Substitutions in a nanobody directed at a flagellar protein

The starting design is a 115-residue nanobody (VHH) that sits against a mostly helical stretch of its target, a flagellar protein, using both its CDR loops and its framework. All structures and binding outcomes described here are computed predictions, and none has been measured in an experiment.

Target sequence: MARKFMNAQPQVKCEYMTPMEVVMSYQALLEHSNQMLANVRNEDWDALIETEVNYVREVERLSQHEPHVQLDDDQQLQKLQLLHKIMDQDREIRERLIARRAKLEETLLSMQKKQKLEHSYRN

Starting nanobody: EVQLVESGGGLVQTGDSLRLSCAASGSTEPILIMAWFRQAPGKQRELVARVSNSGSTYYADFAKVRFTISRDTAKQTVYLQMSSLRPEDTAVYYCAVVTSTDGYWGQGTQVTVSS

This is the structural model for those sequences.
Amino acid sequence: MARKFMNAQPQVKCEYMTPMEVVMSYQALLEHSNQMLANVRNEDWDALIETEVNYVREVERLSQHEPHVQLDDDQQLQKLQLLHKIMDQDREIRERLIARRAKLEETLLSMQKKQKLEHSYRN
Amino acid sequence: EVQLVESGGGLVQTGDSLRLSCAASGSTEPILIMAWFRQAPGKQRELVARVSNSGSTYYADFAKVRFTISRDTAKQTVYLQMSSLRPEDTAVYYCAVVTSTDGYWGQGTQVTVSS
């Protein structure tokens, strides 16, 4: 159908992703993962939360659309390469988060001991 | 620069088993993922299974029960053990290898499963 006089930009491919868009989505996931890794290494937990929201949103979008998309041979290898990088970084991010949680738990236990000592002032 | 040599394909009957192998050579970088894909006539190439350098595996749904991927890092060789083969498994099976900078395909080995 001809659209020679339309000023509005139609949503040409709105129902699912193209193969190129799938690859670009994996590249975007890697970019978010790189930022998350930088955030955890710098202990910038507020920035990590913001980046994680974007990461999760992209994962959900990809999981909904990717099953309907056929990648060509080279794109399949690109996907594997990107997946490996993302998964490798996710392992370090998770390890650092676990260590952070353990450190916070130690702090809370120390505060509980202090609170018990102050018990004698319960007045 | 990476060369892949696949072997183990052939003509078998429904219910048979086959073991595919793929030896990689010539890589100047660590091989991060080794994988098997397959392509049936008239269809797109599809992932069967992959294994990472850490030993982590993933299988397509059709392969989860009947196929096992494994890797021998010392020989830089990946295997696909296929059990309970069915006519719909008939395809050319391709080895794939991924490094941090590039990806490589083997020439493929034919697997034909007859009635």

Numbering is sequential along each chain and follows no antibody scheme. Target residues are always labelled as such, and all others belong to the nanobody.

In CDR1, Leu32 and Ile33 rest against target His84, with Ile33 also reaching target Leu80, while Asn53 of CDR2 hydrogen-bonds to the same histidine. In CDR3, Val98 lies across target Leu77, Leu80 and Gln81, and Thr99 and Ser100 make backbone hydrogen bonds with target Gln81. Framework residues Phe37 and Trp105 together cover target Asp73, Gln76, Leu77 and Leu80, Gln44 meets target Gln70, and Arg45 forms a salt bridge with target Asp73. Each design is made from and compared with the reference, the best design so far, which is initially this one.

The first design combines L32P, at the leucine against target His84, with S100K, at the serine bonded to target Gln81. Predicted binding is essentially unchanged, and the reference stays. Both contacts survive, plausibly because proline still offers a nonpolar surface and a backbone hydrogen bond can accommodate different side chains.

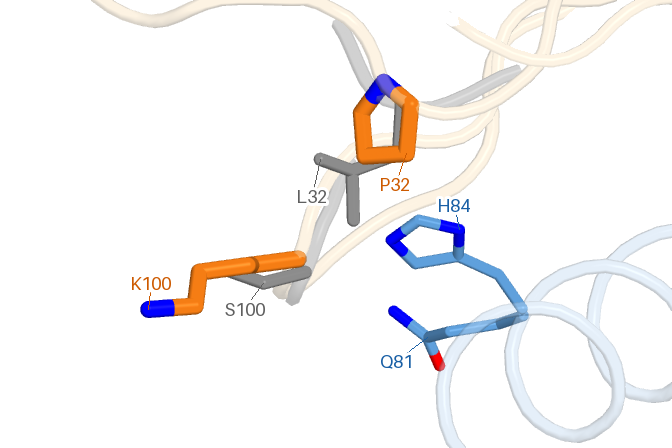
L32P and S100K beside target Gln81 and His84, with old side chains in gray, new ones in orange and target residues in blue. Each close-up shows one of several predicted models, with close polar atoms joined by dashes; the text goes by what most predictions agree on, which may be fewer bonds.

N53D turns the amide that hydrogen-bonds to target His84 into a carboxylate. This design outperforms the reference in silico and replaces it. Asp53 keeps the hydrogen bond, and since the two side chains are nearly the same shape, the gain probably comes from a negative charge that suits the histidine and its surroundings.

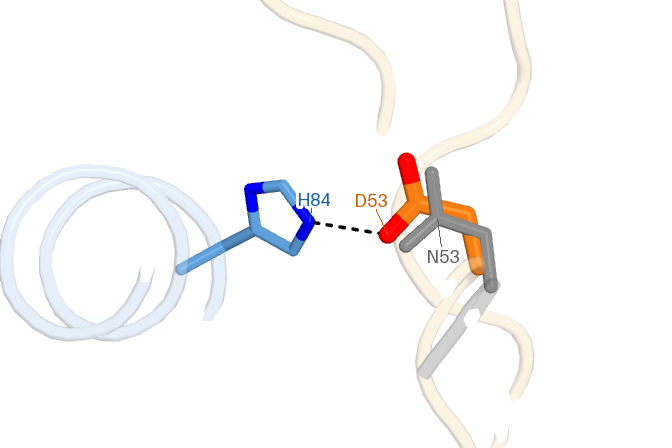
N53D beside target His84.

S100N places asparagine at the CDR3 position with a backbone bond to target Gln81. The substitution is predicted to be harmless but brings no gain, and it is not kept. Asn100 adds a backbone bond to target Lys85 and the framework picks up contacts, while Val98 loses target Leu80, so the changes may offset one another.

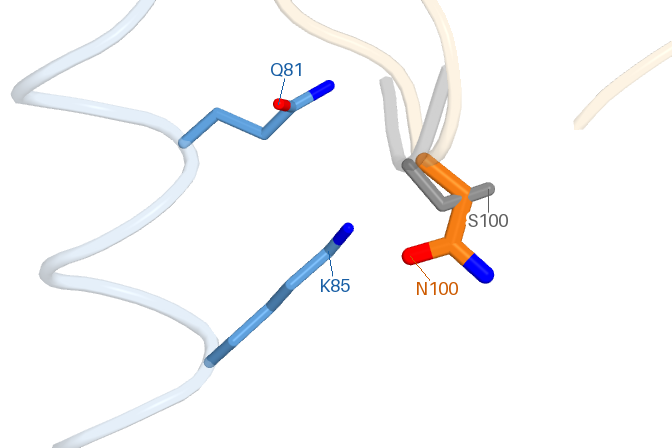
S100N with target Gln81 and Lys85.

T99G removes the side chain of Thr99, another backbone partner of target Gln81. The calculation is indifferent, and the reference stands. Glycine makes the same bond, suggesting that the threonine side chain contributes little.

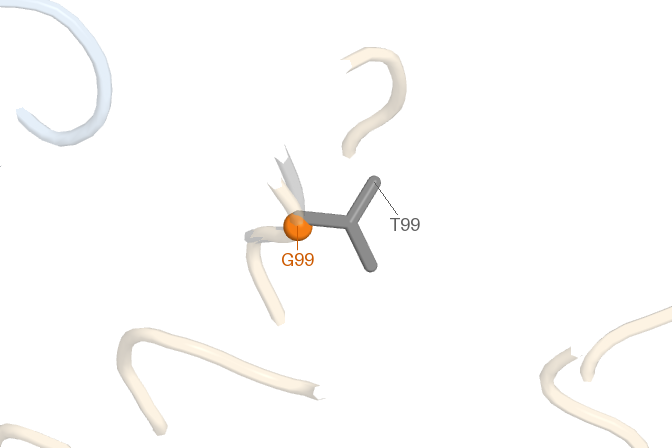
T99G, with no target residue near enough to be drawn.

The next design carries I33Y, A35I and T101N. Ile33 lies against target Leu80 and His84, whereas Ala35 only grazes target Leu80 and Thr101 target Gln81. The combination is disfavored by the calculation and dropped. Tyr33 keeps both partners, but the nanobody shifts, with Phe37 trading target Leu80 for Leu77 and Gln44 leaving target Gln70. Added bulk at 33 or 35 may displace it.

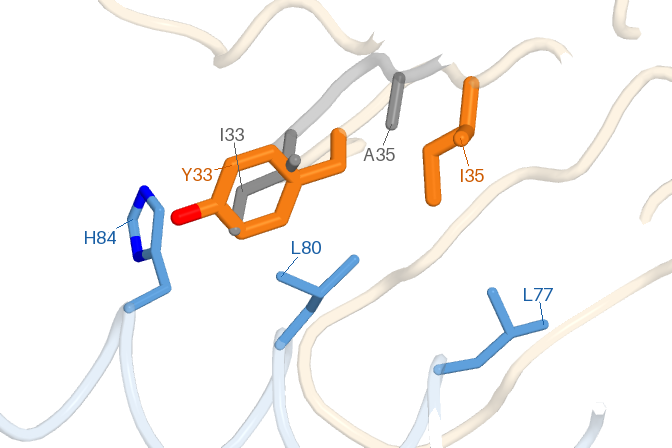
I33Y and A35I with target Leu77, Leu80 and His84.

L32S exchanges the leucine on target His84 for a small polar residue. Predicted binding is about the same, so the reference is retained. Serine still contacts the histidine, and Asp53 now packs there too, though close to the like charge of target Asp88. A large hydrophobic side chain appears unnecessary at 32.

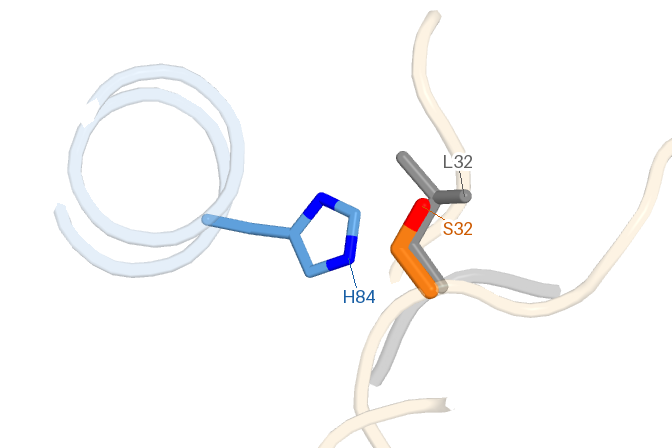
L32S beside target His84.

L32W and V98W put tryptophans in place of the leucine on target His84 and the valine on target Leu77, Leu80 and Gln81. The design underperforms severely in silico and is discarded. No reliable binding arrangement emerges. An indole may be too large for the central site that valine occupies, although the two substitutions cannot be separated.

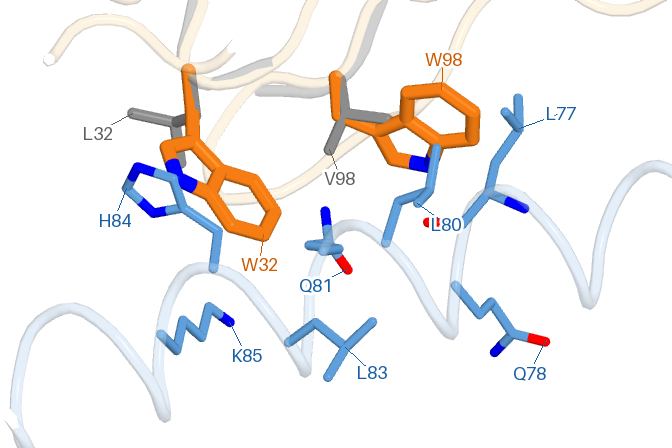
L32W and V98W laid onto the earlier design's pose, among target residues including Leu77, Leu80, Gln81 and His84.

I33F alters the isoleucine on target Leu80 and His84, and S52E a CDR2 serine at the fringe of that histidine. Predicted binding is much weaker, and neither is kept. Phe33 retains both partners and Glu52 settles against the histidine, while Val98 loses target Leu80. These modest contact changes do not explain so large a drop.

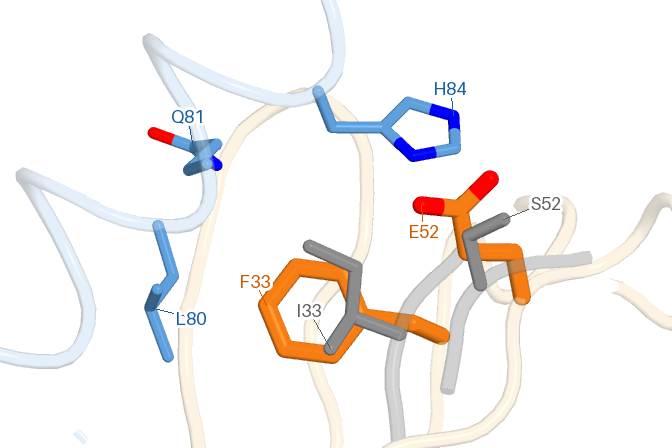
I33F and S52E with target Leu80, Gln81 and His84.

L32G, S54A and S100N together change the leucine on target His84, a serine skimming target Arg91 and the serine bonded to target Gln81. The calculation favors this design, which becomes the reference. Gly32 hardly reaches the histidine, Ala54 remains peripheral, and the backbone bond at 100 moves to target Lys85. Asp53 approaches target Asp88, and Arg45 loses a backbone bond to target Gln76. Because S100N alone was neutral, the gain likely involves the other substitutions, perhaps through glycine giving the loops room to settle.

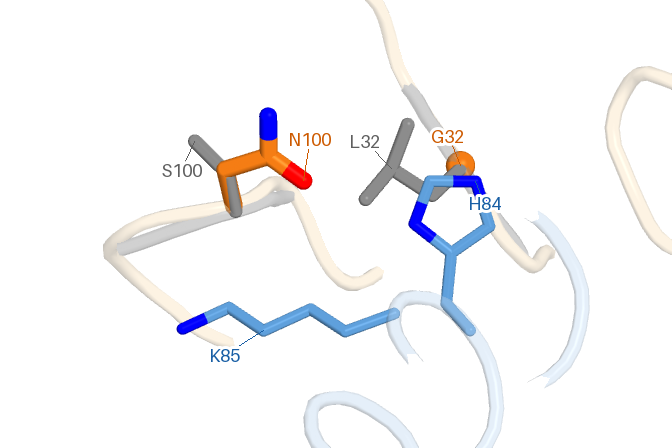
L32G and S100N with target His84 and Lys85, the old binder laid onto the new pose.

D53S removes the carboxylate that hydrogen-bonds to target His84 and lies near target Asp88. It is predicted to be harmful, and Asp53 stays. Serine finds no stable contact, and the nanobody adopts a different pose. The aspartate's anchoring role seems to outweigh any repulsion from the nearby acid.

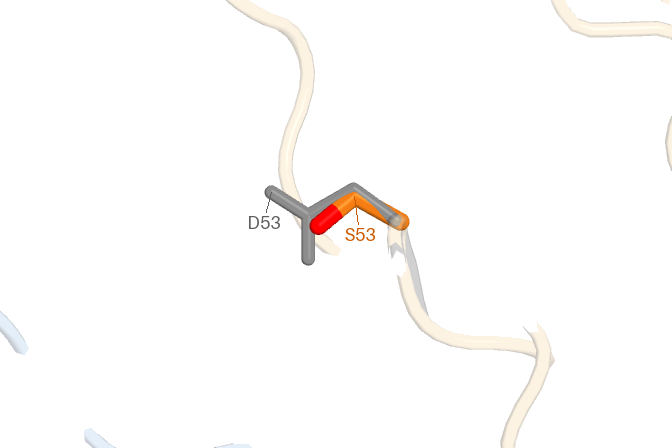
D53S, with the old binder laid onto the new pose and no target residue near enough to be drawn.

S56D and G103S modify two marginal contacts, Ser56 near target Met87 and Gly103 near target Leu77 and Gln81. Predicted binding is stronger, making this the new reference. Asp56 remains marginal, but Ser103 now rests on target Leu77, and Val98 gains target His84 as Asp53 loses its hydrogen bond to that residue. Closer CDR3 packing is a plausible cause, though the added charge at 56 may contribute.

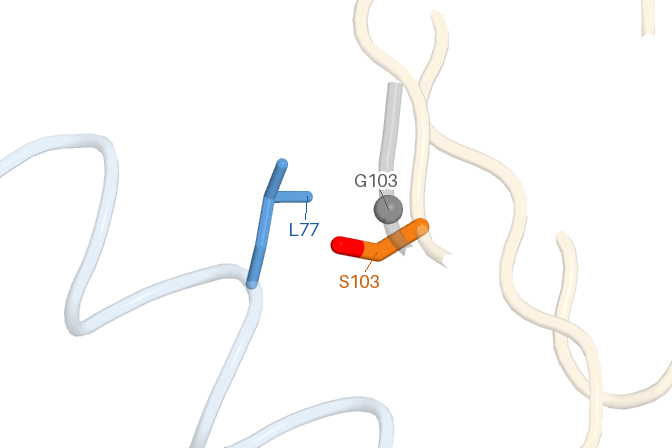
G103S beside target Leu77.

I33N introduces an amide where isoleucine now contacts target Leu80, Leu83 and His84. The design underperforms in silico and is set aside. Asn33 hydrogen-bonds to the backbone of target Leu80 but no longer reaches target Leu83. The new bond probably fails to repay the loss of hydrophobic cover over these leucines.

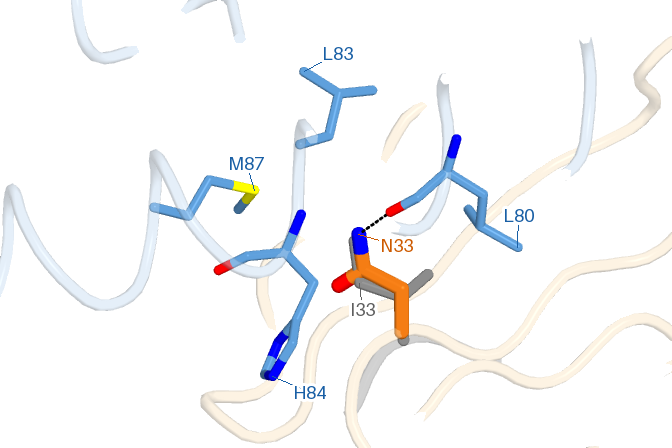
I33N with target Leu80, Leu83, His84 and Met87.

S52W enlarges a serine that brushes target Met87, and D102Q replaces an aspartate with a backbone bond to target Gln81. The pair is strongly disfavored by the calculation and not adopted. The nanobody can no longer be placed with confidence. Crowding by tryptophan or disturbance of CDR3 could be responsible.

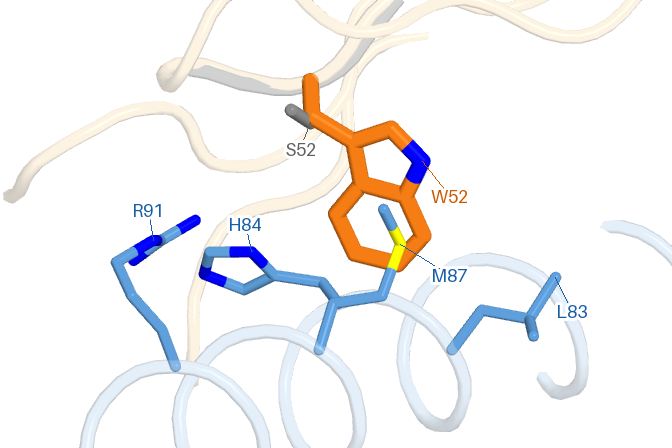
S52W laid onto the earlier design's pose, with target Leu83, His84, Met87 and Arg91.

S103M lengthens the side chain resting on target Leu77. Predicted binding is far weaker, so serine stays. Methionine still touches the leucine, but the pose shifts, separating Ile33 from target Leu83 and Val98 from target His84. Although its chemistry suits a leucine, it likely acts as a wedge in a space that accepts glycine or serine.

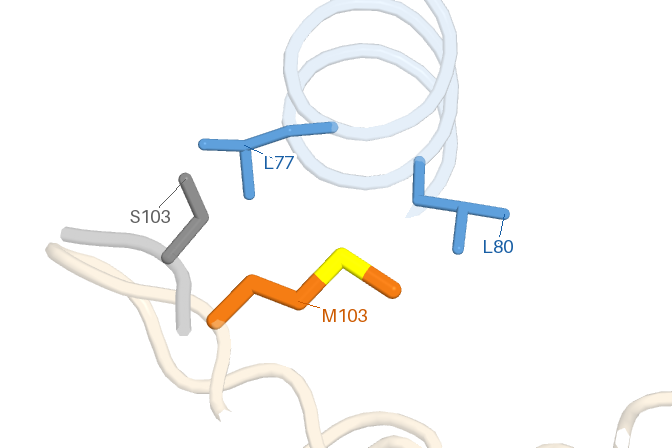
S103M with target Leu77 and Leu80.

Another design combines D53N, N100R and S103G. In the reference, Asp53 forms a salt bridge with target Arg91, Asn100 bonds to target His84 and Lys85, and Ser103 contacts target Leu77. The set is predicted to be harmful and is rejected. Arg100 gains a salt bridge to target Asp88, but the bridge at 53 disappears, Gly103 scarcely reaches the leucine and Val98 leaves the histidine. The new ion pair apparently cannot cover these losses.

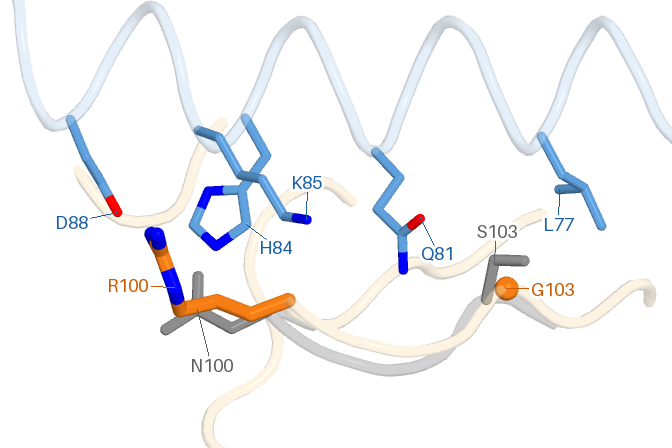
N100R and S103G with target Leu77, Gln81, His84, Lys85 and Asp88.

V98Q and N100Q place glutamines at the valine on target Leu80, Gln81 and His84 and the asparagine bonded to target His84 and Lys85. This design underperforms the reference by a wide margin in silico and is dropped. Its placement is too uncertain to assign contacts. A longer polar group may fit poorly in the valine's packed site, and extra length at 100 could also spoil hydrogen-bond geometry.

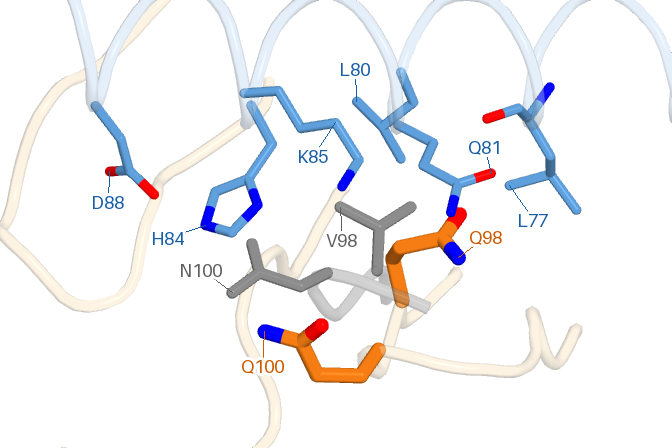
V98Q and N100Q among target residues including Leu80, Gln81, His84 and Lys85.

G32N, I33P and D53N change the glycine near target His84, the isoleucine on target Leu80, Leu83 and His84, and the aspartate paired with target Arg91. The calculation heavily disfavors them, and the reference holds. Asn32 gains hydrogen bonds to target His84 and Asp88, but Pro33 misses target Leu83, Asn53 has no lasting partner, and CDR3 loses backbone bonds. Lost packing and charge pairing probably outweigh the new bonds.

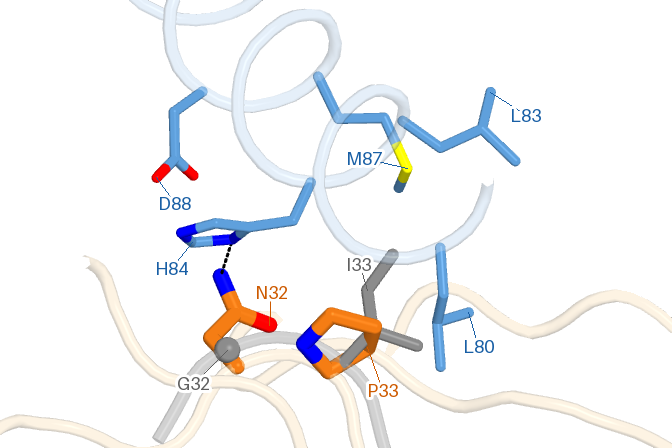
G32N and I33P with target Leu80, Leu83, His84, Met87 and Asp88.

G32L returns leucine to the position where glycine only grazes target His84. Predicted binding is weaker, and glycine is retained. Leu32 lies against the histidine again and Asp53 regains its hydrogen bond there, but Asp53 loses target Arg91 and Ile33 loses target Leu83. This single change suggests that glycine helps by letting other residues reach their partners.

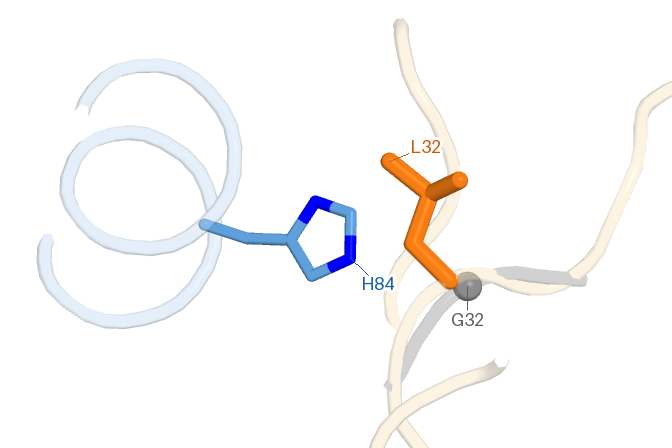
G32L beside target His84, the old binder laid onto the new pose.

I33H, D56L and Y104I alter the isoleucine on target Leu80, Leu83 and His84, along with residues lightly touching target Met87 and Leu77, respectively. The design underperforms in silico and is not kept. His33 and Leu56 both contact target Met87 and Ile104 stays peripheral, while position 33 gives up target Leu83. A polar ring may suit the leucines less well than isoleucine does, but the other substitutions could share the cost.

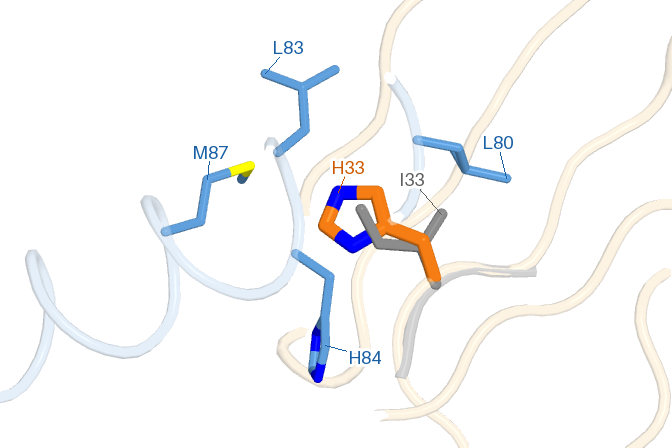
I33H with target Leu80, Leu83, His84 and Met87.

The best design overall carries L32G, N53D, S54A, S56D, S100N and G103S. Its predicted binding is much stronger than that of the starting design, and its interface is modelled with confidence.

Final nanobody: EVQLVESGGGLVQTGDSLRLSCAASGSTEPIGIMAWFRQAPGKQRELVARVSDAGDTYYADFAKVRFTISRDTAKQTVYLQMSSLRPEDTAVYYCAVVTNTDSYWGQGTQVTVSS

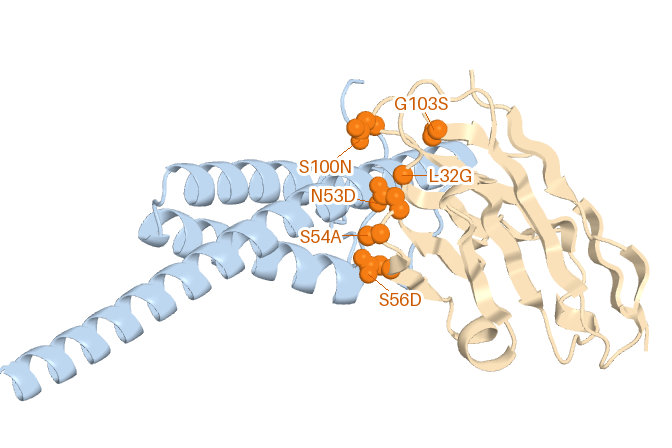
The whole final complex, with the target in pale blue, the nanobody in pale orange and side chains that differ from the start as orange spheres.

For this target, the predictions favor compact aliphatic side chains, Ile33 and Val98, over the patch formed by target Leu80, Leu83 and His84. The framework residues Phe37, Gln44, Arg45 and Trp105, which were never varied, hold the region from target Gln70 to Leu77. Around this core, the preferred choices are aspartate at 53 within reach of target Arg91, glycine over leucine at 32, and a small residue such as serine at 103 against target Leu77. CDR3 adds backbone hydrogen bonds to target Gln81 and Lys85, with some freedom of side chain at 99 and 100. The individual value of Ala54 and Asp56 is unresolved.

The predictions argue against removing the charge at 53, placing a long side chain at 103 or making 33 polar. Designs with aromatic residues or proline at 33, or larger residues at 52 or 98, also fare poorly, although these were tested only in combinations. Extra contacts are not expected to help when they come at the expense of the central packing or the salt bridge to target Arg91.